Q: The target is a polymorphic toxin type 50 domain-containing protein from Escherichia fergusonii: MDPLGLSRACGTIKWNDKAQRFQGANGRFISRAEAAKKIRINPQKQAGHIQGTPQYNNRLKQGKPTSAFDSQADVDKLVRDTLEHGNPVPNQPGKFDLETGSPVGTGPNGGTQSKVRVHIDSKGEVHGHPAGREL

The starting nanobody, numbered sequentially along its chain, is: DVQLVESGGGLVQPGGSLRLSCAASESTLRFYIMAWYRQGPGEQRELVAVITPGGGTTYADSVKGRFTISRDNAKNMVYLLMSNLRPEDTAVYYCNRIKGGPWGQGTQVTVSS

Predicted structure:
Amino acid sequence: MDPLGLSRACGTIKWNDKAQRFQGANGRFISRAEAAKKIRINPQKQAGHIQGTPQYNNRLKQGKPTSAFDSQADVDKLVRDTLEHGNPVPNQPGKFDLETGSPVGTGPNGGTQSKVRVHIDSKGEVHGHPAGREL
Amino acid sequence: DVQLVESGGGLVQPGGSLRLSCAASESTLRFYIMAWYRQGPGEQRELVAVITPGGGTTYADSVKGRFTISRDNAKNMVYLLMSNLRPEDTAVYYCNRIKGGPWGQGTQVTVSS
Repeated sequence: MDPLGLSRACGTIKWNDKAQRFQGANGRFISRAEAAKKIRINPQKQAGHIQGTPQYNNRLKQGKPTSAFDSQADVDKLVRDTLEHGNPVPNQPGKFDLETGSPVGTGPNGGTQSKVRVHIDSKGEVHGHPAGREL
Repeated sequence: DVQLVESGGGLVQPGGSLRLSCAASESTLRFYIMAWYRQGPGEQRELVAVITPGGGTTYADSVKGRFTISRDNAKNMVYLLMSNLRPEDTAVYYCNRIKGGPWGQGTQVTVSS
């Protein structure tokens, strides 16, 4: 416990893997719904996983596409839904999977995917991409 | 494996236009990123244009503004509309999935100077 009664280190949302819960900016546990609503999506990392961006297109021109959401997908909603309702990936702290049942984008081999995977990094920021079996 | 049949090539004068077609043997084409490639004499095959299942496109710099890739998922077809053709566009053109399987025979495009 911080003897000064408050630590500025609790300024970001974090996934506590031992507790299987999110912690808010004050270090207290918060609901998945609150975490999903407040957590910051990393725009630079996310851009490489959205079709039509320069980041994605540079990889596509090389014949080496990333997993990337369709350009018209509601990426913010897909990522936040996965944080709120997705399943933690076993033995992979800070990763969540959600099977949406519908195409969300394409994988690295160019086939259509319907699962979303979200990654939480050490800075408490997230990004997501399509995942799972390519159709 | 899906078999791909390219067609629509031919001999054309500089500045001319051609439309290439790519027909798939099976209806699964619509689920994949599809691409046109070309291979000139003594050259490696190069990526020319790409189209995603959702219709997003990208092009090699050498053809941007002159070529248009499109797809008709209902007919299981991919197209390449080539405009303002130049002698350096002379090549055998192939379609395939990104990281795809066997190549078709291709279709020859010859731009005479």

All structures and binding outcomes here are computed predictions, not laboratory measurements.

The first candidate carries I33F and T58S. Binder I33, in CDR1, touches target L60, P65, T106 and G110, with a backbone hydrogen bond to G110. Binder T58, in CDR2, rests on target N57 and L60. How do these mutations alter the interaction?

A: It is predicted to be greatly diminished. No reliable pose emerges, so contacts cannot explain the loss, though phenylalanine may be too bulky for the space around I33.

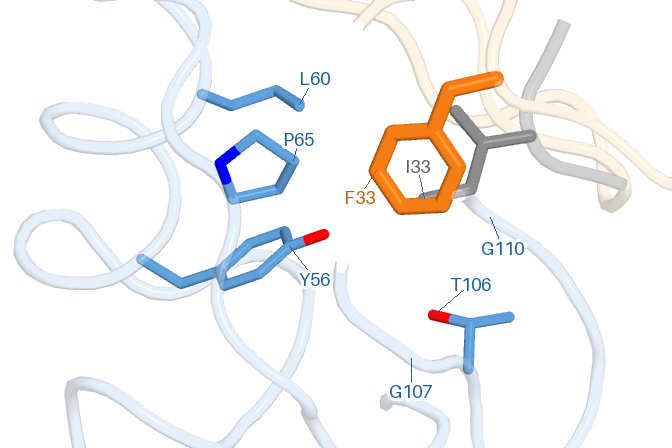
I33F near target L60, P65 and T106, with the old side chain gray, the new one orange and target residues blue. These views use one predicted model apiece and draw its polar contacts as dashes; only those that persist from model to model count as bonds in the text.

Q: Binder T58 contacts target N57 and L60, and K99, in CDR3, lies against target N109. Are T58I and K99R likely to harm binding?

A: No, they are predicted to help, and this candidate becomes the reference. I58 also reaches target K61, and R99 hydrogen-bonds to N109, although binder D61 loses its salt bridge to K61. Broader nonpolar contact, the new hydrogen bond or both could account for the gain.

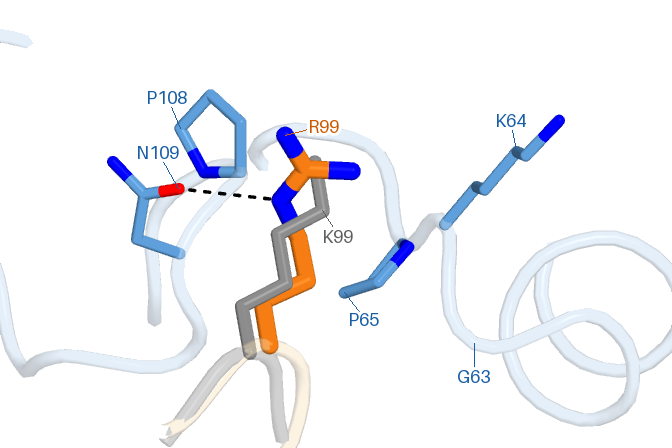
K99R near target P108 and N109.

Q: Binder I33 now touches target L60, T106 and G110, and I58 touches target N57, L60 and K61. Do I33V and I58Y make a weaker binder?

A: Not weaker, just about equivalent in the prediction, so the reference stays. V33 loses L60 but keeps T106 and the backbone bond to G110, while Y58 meets the same residues as I58. Valine's similar branched shape probably makes it a tolerable substitute.

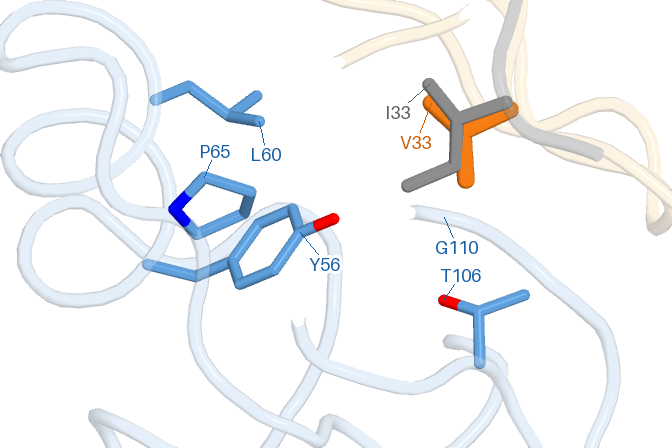
I33V near target L60, T106 and G110.

Q: Binder G56, in CDR2, has no consistent contact with the target. Suppose G56I were present. Would the binder be poorer?

A: No, it is predicted to be better, and G56I joins the reference. I56 lies against target Q51, G52 and S71, and binder D61 regains its salt bridge to target K61. The side chain likely covers a patch of loop surface that glycine cannot reach.

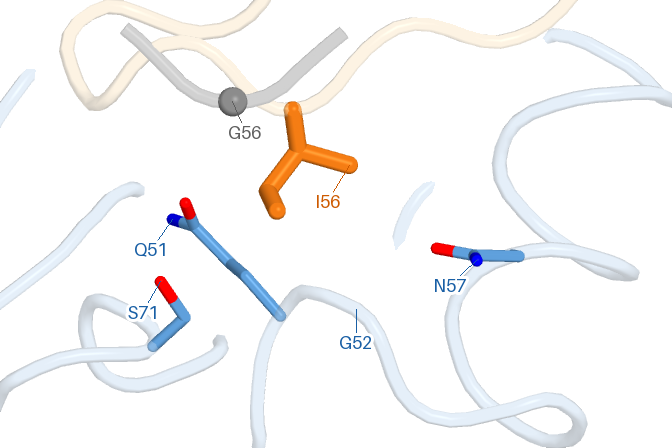
G56I near target Q51, G52 and S71.

Q: In CDR2, binder T52 hydrogen-bonds to target Q51, I56 covers target Q51, G52 and S71, and I58 meets target N57, L60 and K61. Is binding worse than the reference's after T52N, I56P and I58N?

A: Yes, predicted binding is far worse. N52 touches Q51 but hydrogen-bonds to target Y56 instead, P56 only grazes its patch, and N58 loses L60. Giving up both isoleucines' nonpolar contacts is a plausible cause.

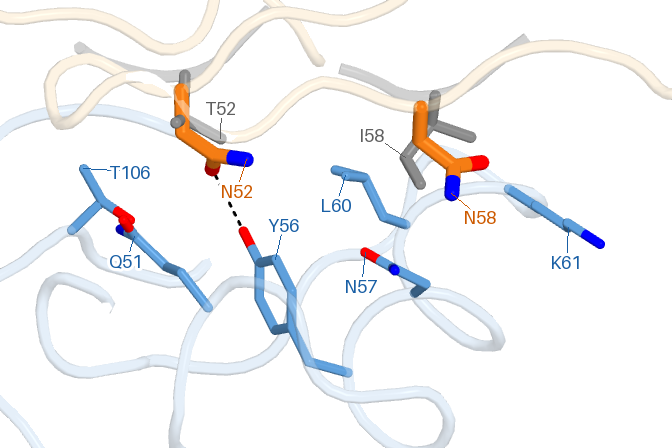
T52N and I58N near target Q51, Y56, N57 and L60.

Q: Binder Y59, in CDR2, only brushes target K61. Is Y59I likely to be harmful?

A: No, it is predicted to be neutral, and the reference is unchanged. I59 makes no lasting contact, and binder framework residue L47 loses touch with K61. The side chain at 59 seems to contribute little.

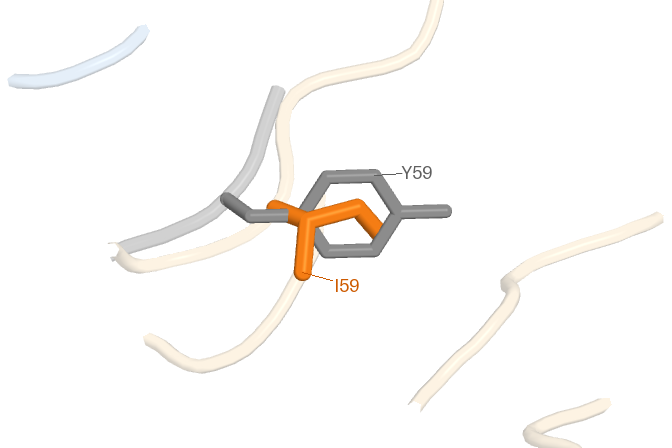
Y59I, with no target residue close enough to be drawn.

Q: Binder F31, in CDR1, hydrogen-bonds through its backbone to target T112 and touches L135. P53, in CDR2, sits on target T106, and R99 hydrogen-bonds to target N109 and the P108 backbone. Do F31M, P53N and R99W weaken the binder?

A: Yes, it is modelled as much weaker, with no dependable pose. Tryptophan probably cannot reproduce arginine's hydrogen bonds, but the three mutations' effects cannot be separated.

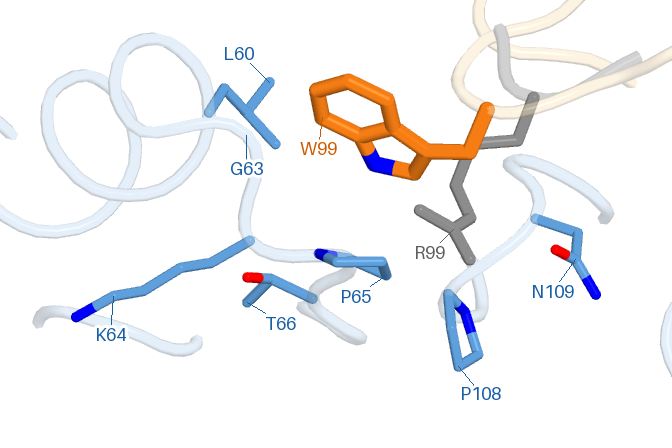
R99W near target P65, P108 and N109.

Q: Binder T52 hydrogen-bonds to target Q51, and I98, in CDR3, rests against target G63 and P65. With T52D and I98L, would the binder be poorer?

A: Yes, far poorer by prediction. Its placement is too uncertain to read contacts from. A charge at 52 might be costly to bury, or leucine's different branching might fit badly at 98.

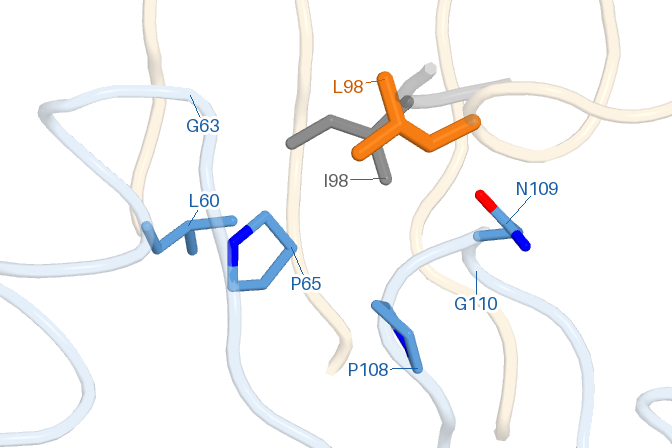
I98L near target L60, G63 and P65.

Q: Binder F31 contacts target T112 and L135, V50 in CDR2 touches target L60, and Y59 grazes target K61. Is a candidate with F31L, V50A and Y59A worse than the reference?

A: No, it is predicted to bind better and becomes the reference. L31 keeps the backbone bonds to T112 while losing L135, A50 still touches L60, and A59 remains marginal. Binder I98 now reaches L60 too. Smaller side chains may let the nanobody settle closer to that target helix, though no single mutation can take the credit.

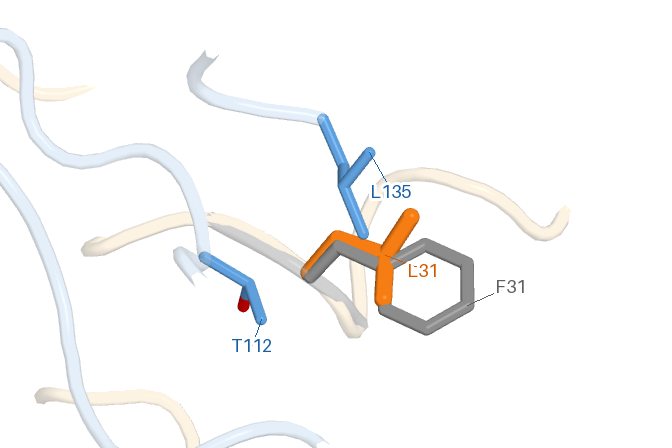
F31L near target T112 and L135.

Q: Binder L31 lies against target T112. Y32, in CDR1, touches target G111 and hydrogen-bonds to the L135 backbone, while R99 bonds to target P108 and N109. How do L31V, Y32F and R99E alter the interaction?

A: The predicted interaction is diminished. V31 keeps its backbone bonds but no longer nestles against T112. F32 touches G111 and L135, and E99 touches N109, but neither forms a hydrogen bond. Removing the hydroxyl and guanidinium donors likely contributes, since backbone carbonyls need donors as partners.

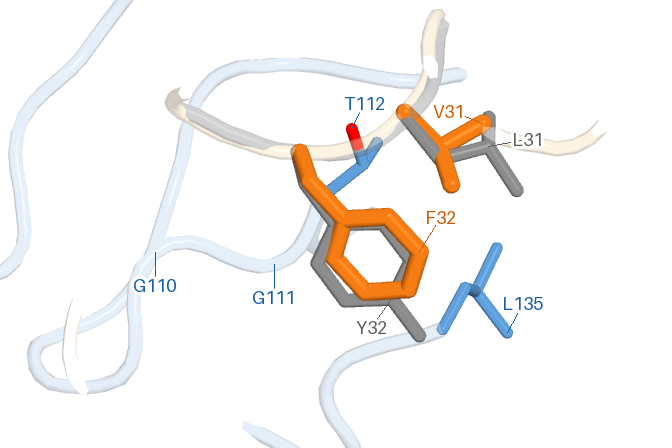
L31V and Y32F near target G111, T112 and L135.

Q: Binder I56 covers target Q51, G52 and S71, A59 skims target K61, and I98 meets target L60, G63 and P65. Are I56P, A59Q and I98V likely to be harmful?

A: Yes, they are predicted to be very harmful. P56 retains only a faint contact with S71, Q59 stays peripheral, and V98 loses G63. Binder T52 also loses its bond to Q51. Reduced coverage may be responsible, and proline could also distort CDR2.

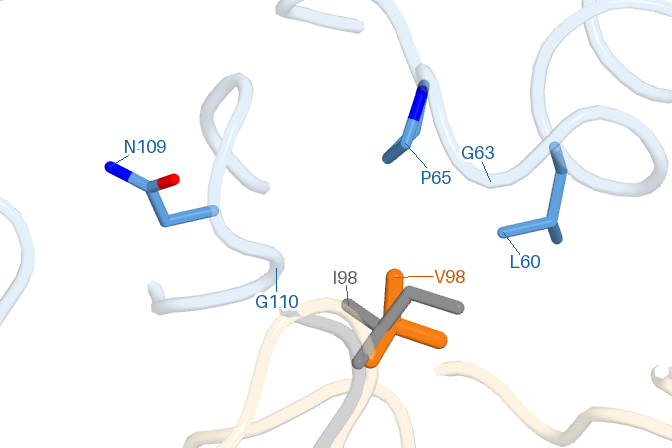
I98V near target L60, G63 and P65.

Q: Binder T52 hydrogen-bonds to target Q51, A59 hardly reaches target K61, and R99 bonds to target P108 and N109. Do T52A, A59L and R99K give a weaker binder?

A: Yes, a weaker one in the model. A52 scarcely meets Q51, and K99 touches N109 without either hydrogen bond. L59 gains a backbone bond to K61, but binder I33 and A50 lose target L60. The lost contacts seem to outweigh the gain, and positive charge alone does not preserve arginine's bonds.

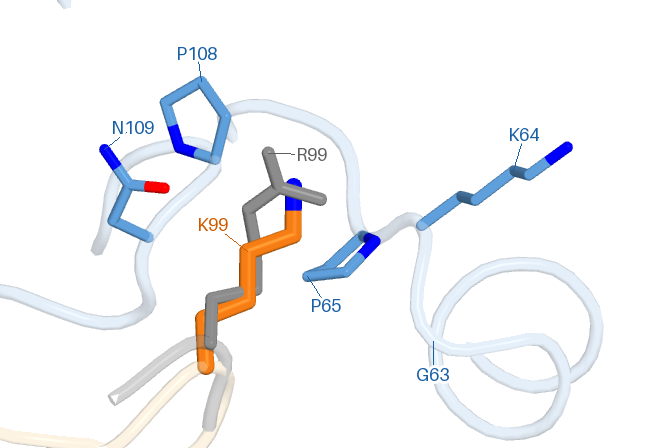
R99K near target P108 and N109.

Q: Binder L31 pairs its backbone with target T112, and Y32 touches target G111 and bonds to L135. Suppose L31I and Y32D were present. Would binding be poorer?

A: Yes, it is computed to be much poorer. The backbone pairing slips by one residue: I31 bonds to target G111, and binder I33 to target N109 instead of G110. D32 only brushes N109. This suggests that one or both original side chains help keep CDR1 in register.

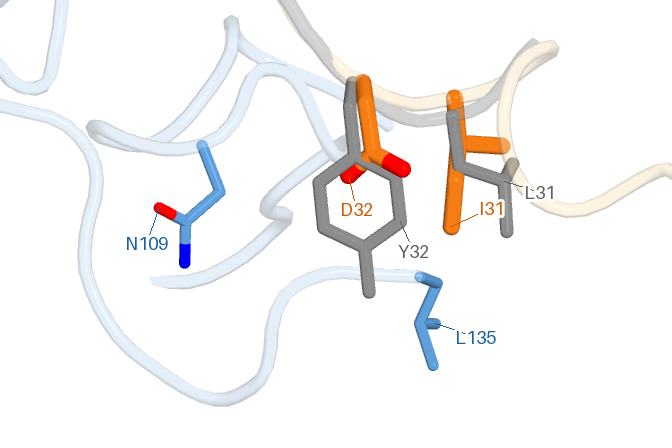
L31I and Y32D near target N109 and L135, with the old binder laid onto the candidate's pose.

Q: Binder R99 hydrogen-bonds to target N109 and the P108 backbone. Is the binder worse than the reference after R99Y alone?

A: Yes, it is predicted to bind far worse. Y99 loses both bonds and lies against target G63 and P65 instead, while binder I33 loses target L60 and P65. Arginine's long reach and multiple donors appear to secure this loop and support the neighbouring contacts.

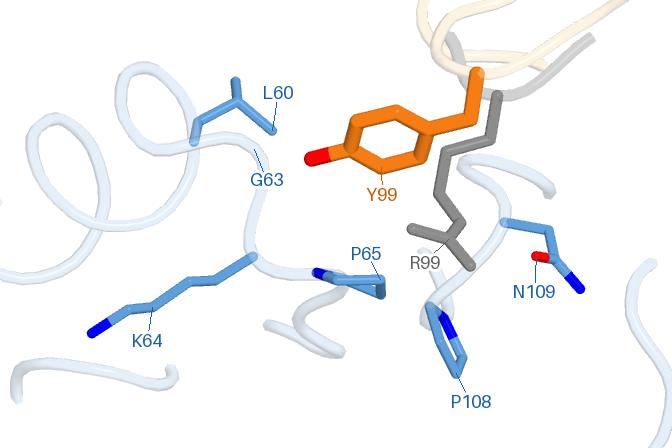
R99Y near target G63, P65, P108 and N109.

Q: Binder I33 sits among target L60, P65, T106 and G110. How does I33Q alter the interaction?

A: The prediction is a sharply diminished interaction, with no trustworthy pose. A flexible polar amide probably suits this largely nonpolar site poorly.

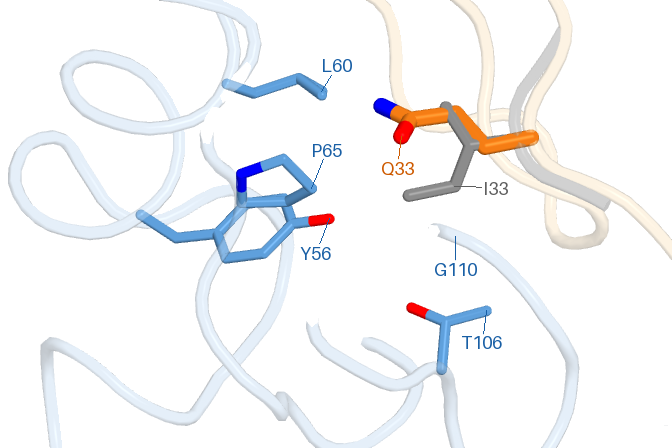
I33Q laid onto the reference's pose, near target L60, P65, T106 and G110.

Q: Binder I33 occupies that same site, and I56 covers target Q51, G52 and S71. Are I33S and I56V likely to harm binding?

A: Yes, severe harm is predicted. S33 keeps only G110, including the backbone bond, and V56 loses S71. Backbone pairing apparently cannot make up for the missing side-chain contacts.

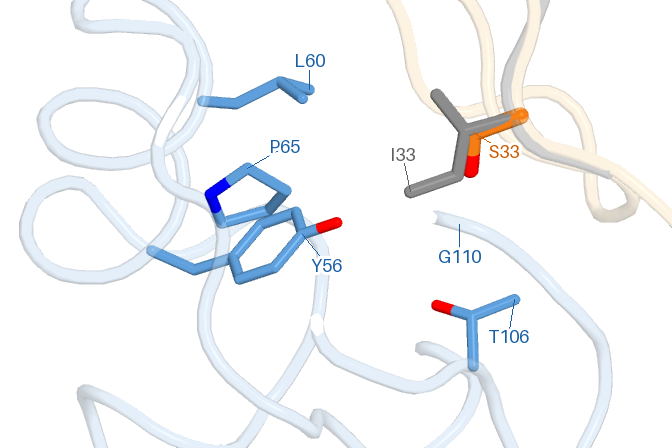
I33S near target L60, P65, T106 and G110.

Q: Binder A50 touches target L60, and R99 bonds to target P108 and N109. Do A50I and R99L make the binder weaker?

A: Yes, it is predicted to be far weaker. I50 still touches L60, but binder I98 no longer does, and L99 meets only target P65. Losing arginine's bonds is a likely cause, as with R99Y, and extra bulk at 50 may add to it.

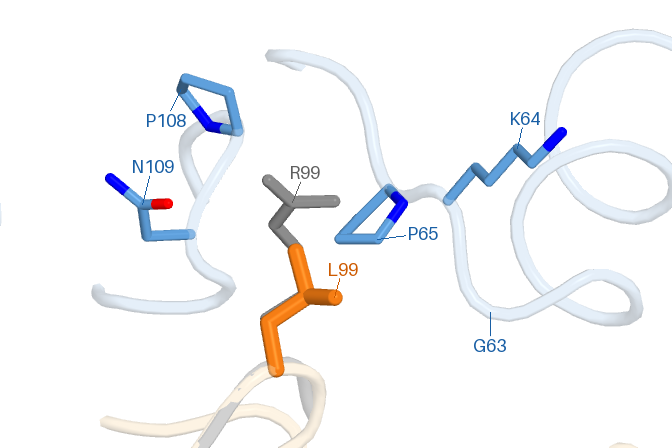
R99L near target P65, P108 and N109.

Q: Which design is best overall?

A: The reference carrying F31L, V50A, G56I, T58I, Y59A and K99R. It has a confidently modelled interface and is predicted to bind far better than the starting nanobody. Its sequence is: DVQLVESGGGLVQPGGSLRLSCAASESTLRLYIMAWYRQGPGEQRELVAAITPGGITIAADSVKGRFTISRDNAKNMVYLLMSNLRPEDTAVYYCNRIRGGPWGQGTQVTVSS

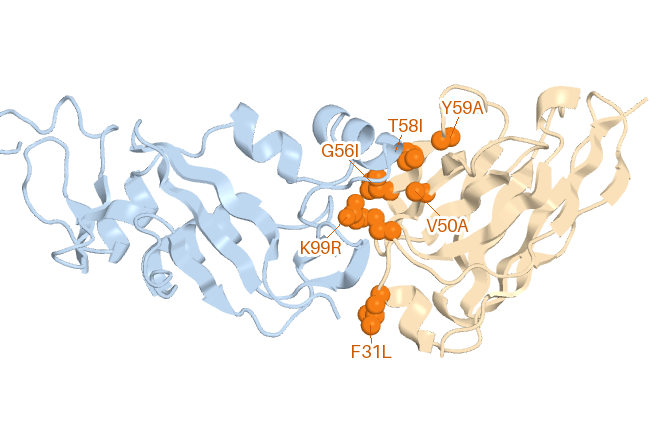
The whole final complex, with the target pale blue, the binder pale orange and side chains that differ from the start as orange spheres.

Q: What does this target want from a binder?

A: The predictions favor a CDR1 whose backbone pairs with target T112 and G110 through binder positions 31 and 33. Position 33 suits a compact, branched, nonpolar side chain facing target L60, P65 and T106: isoleucine, with valine apparently tolerated. Leucine or phenylalanine fits at 31, and tyrosine at 32 offers a donor to the target L135 backbone.

In CDR2, they favor isoleucine at 56 against target Q51, G52 and S71, threonine at 52 to bond with Q51, and a sizeable hydrophobic residue at 58 along the target helix. Alanine serves at 50, while the side chain at 59 seems to matter little. In CDR3, they favor isoleucine at 98 against target L60, G63 and P65, and arginine at 99 to bond with target P108 and N109.

The clearest things to avoid are glutamine at 33 and tyrosine at 99, each predicted to be very damaging alone. Candidates with several mutations also argue, less directly, against serine or phenylalanine at 33, aspartate at 32, proline at 56, and replacing binder T52, I98 or R99.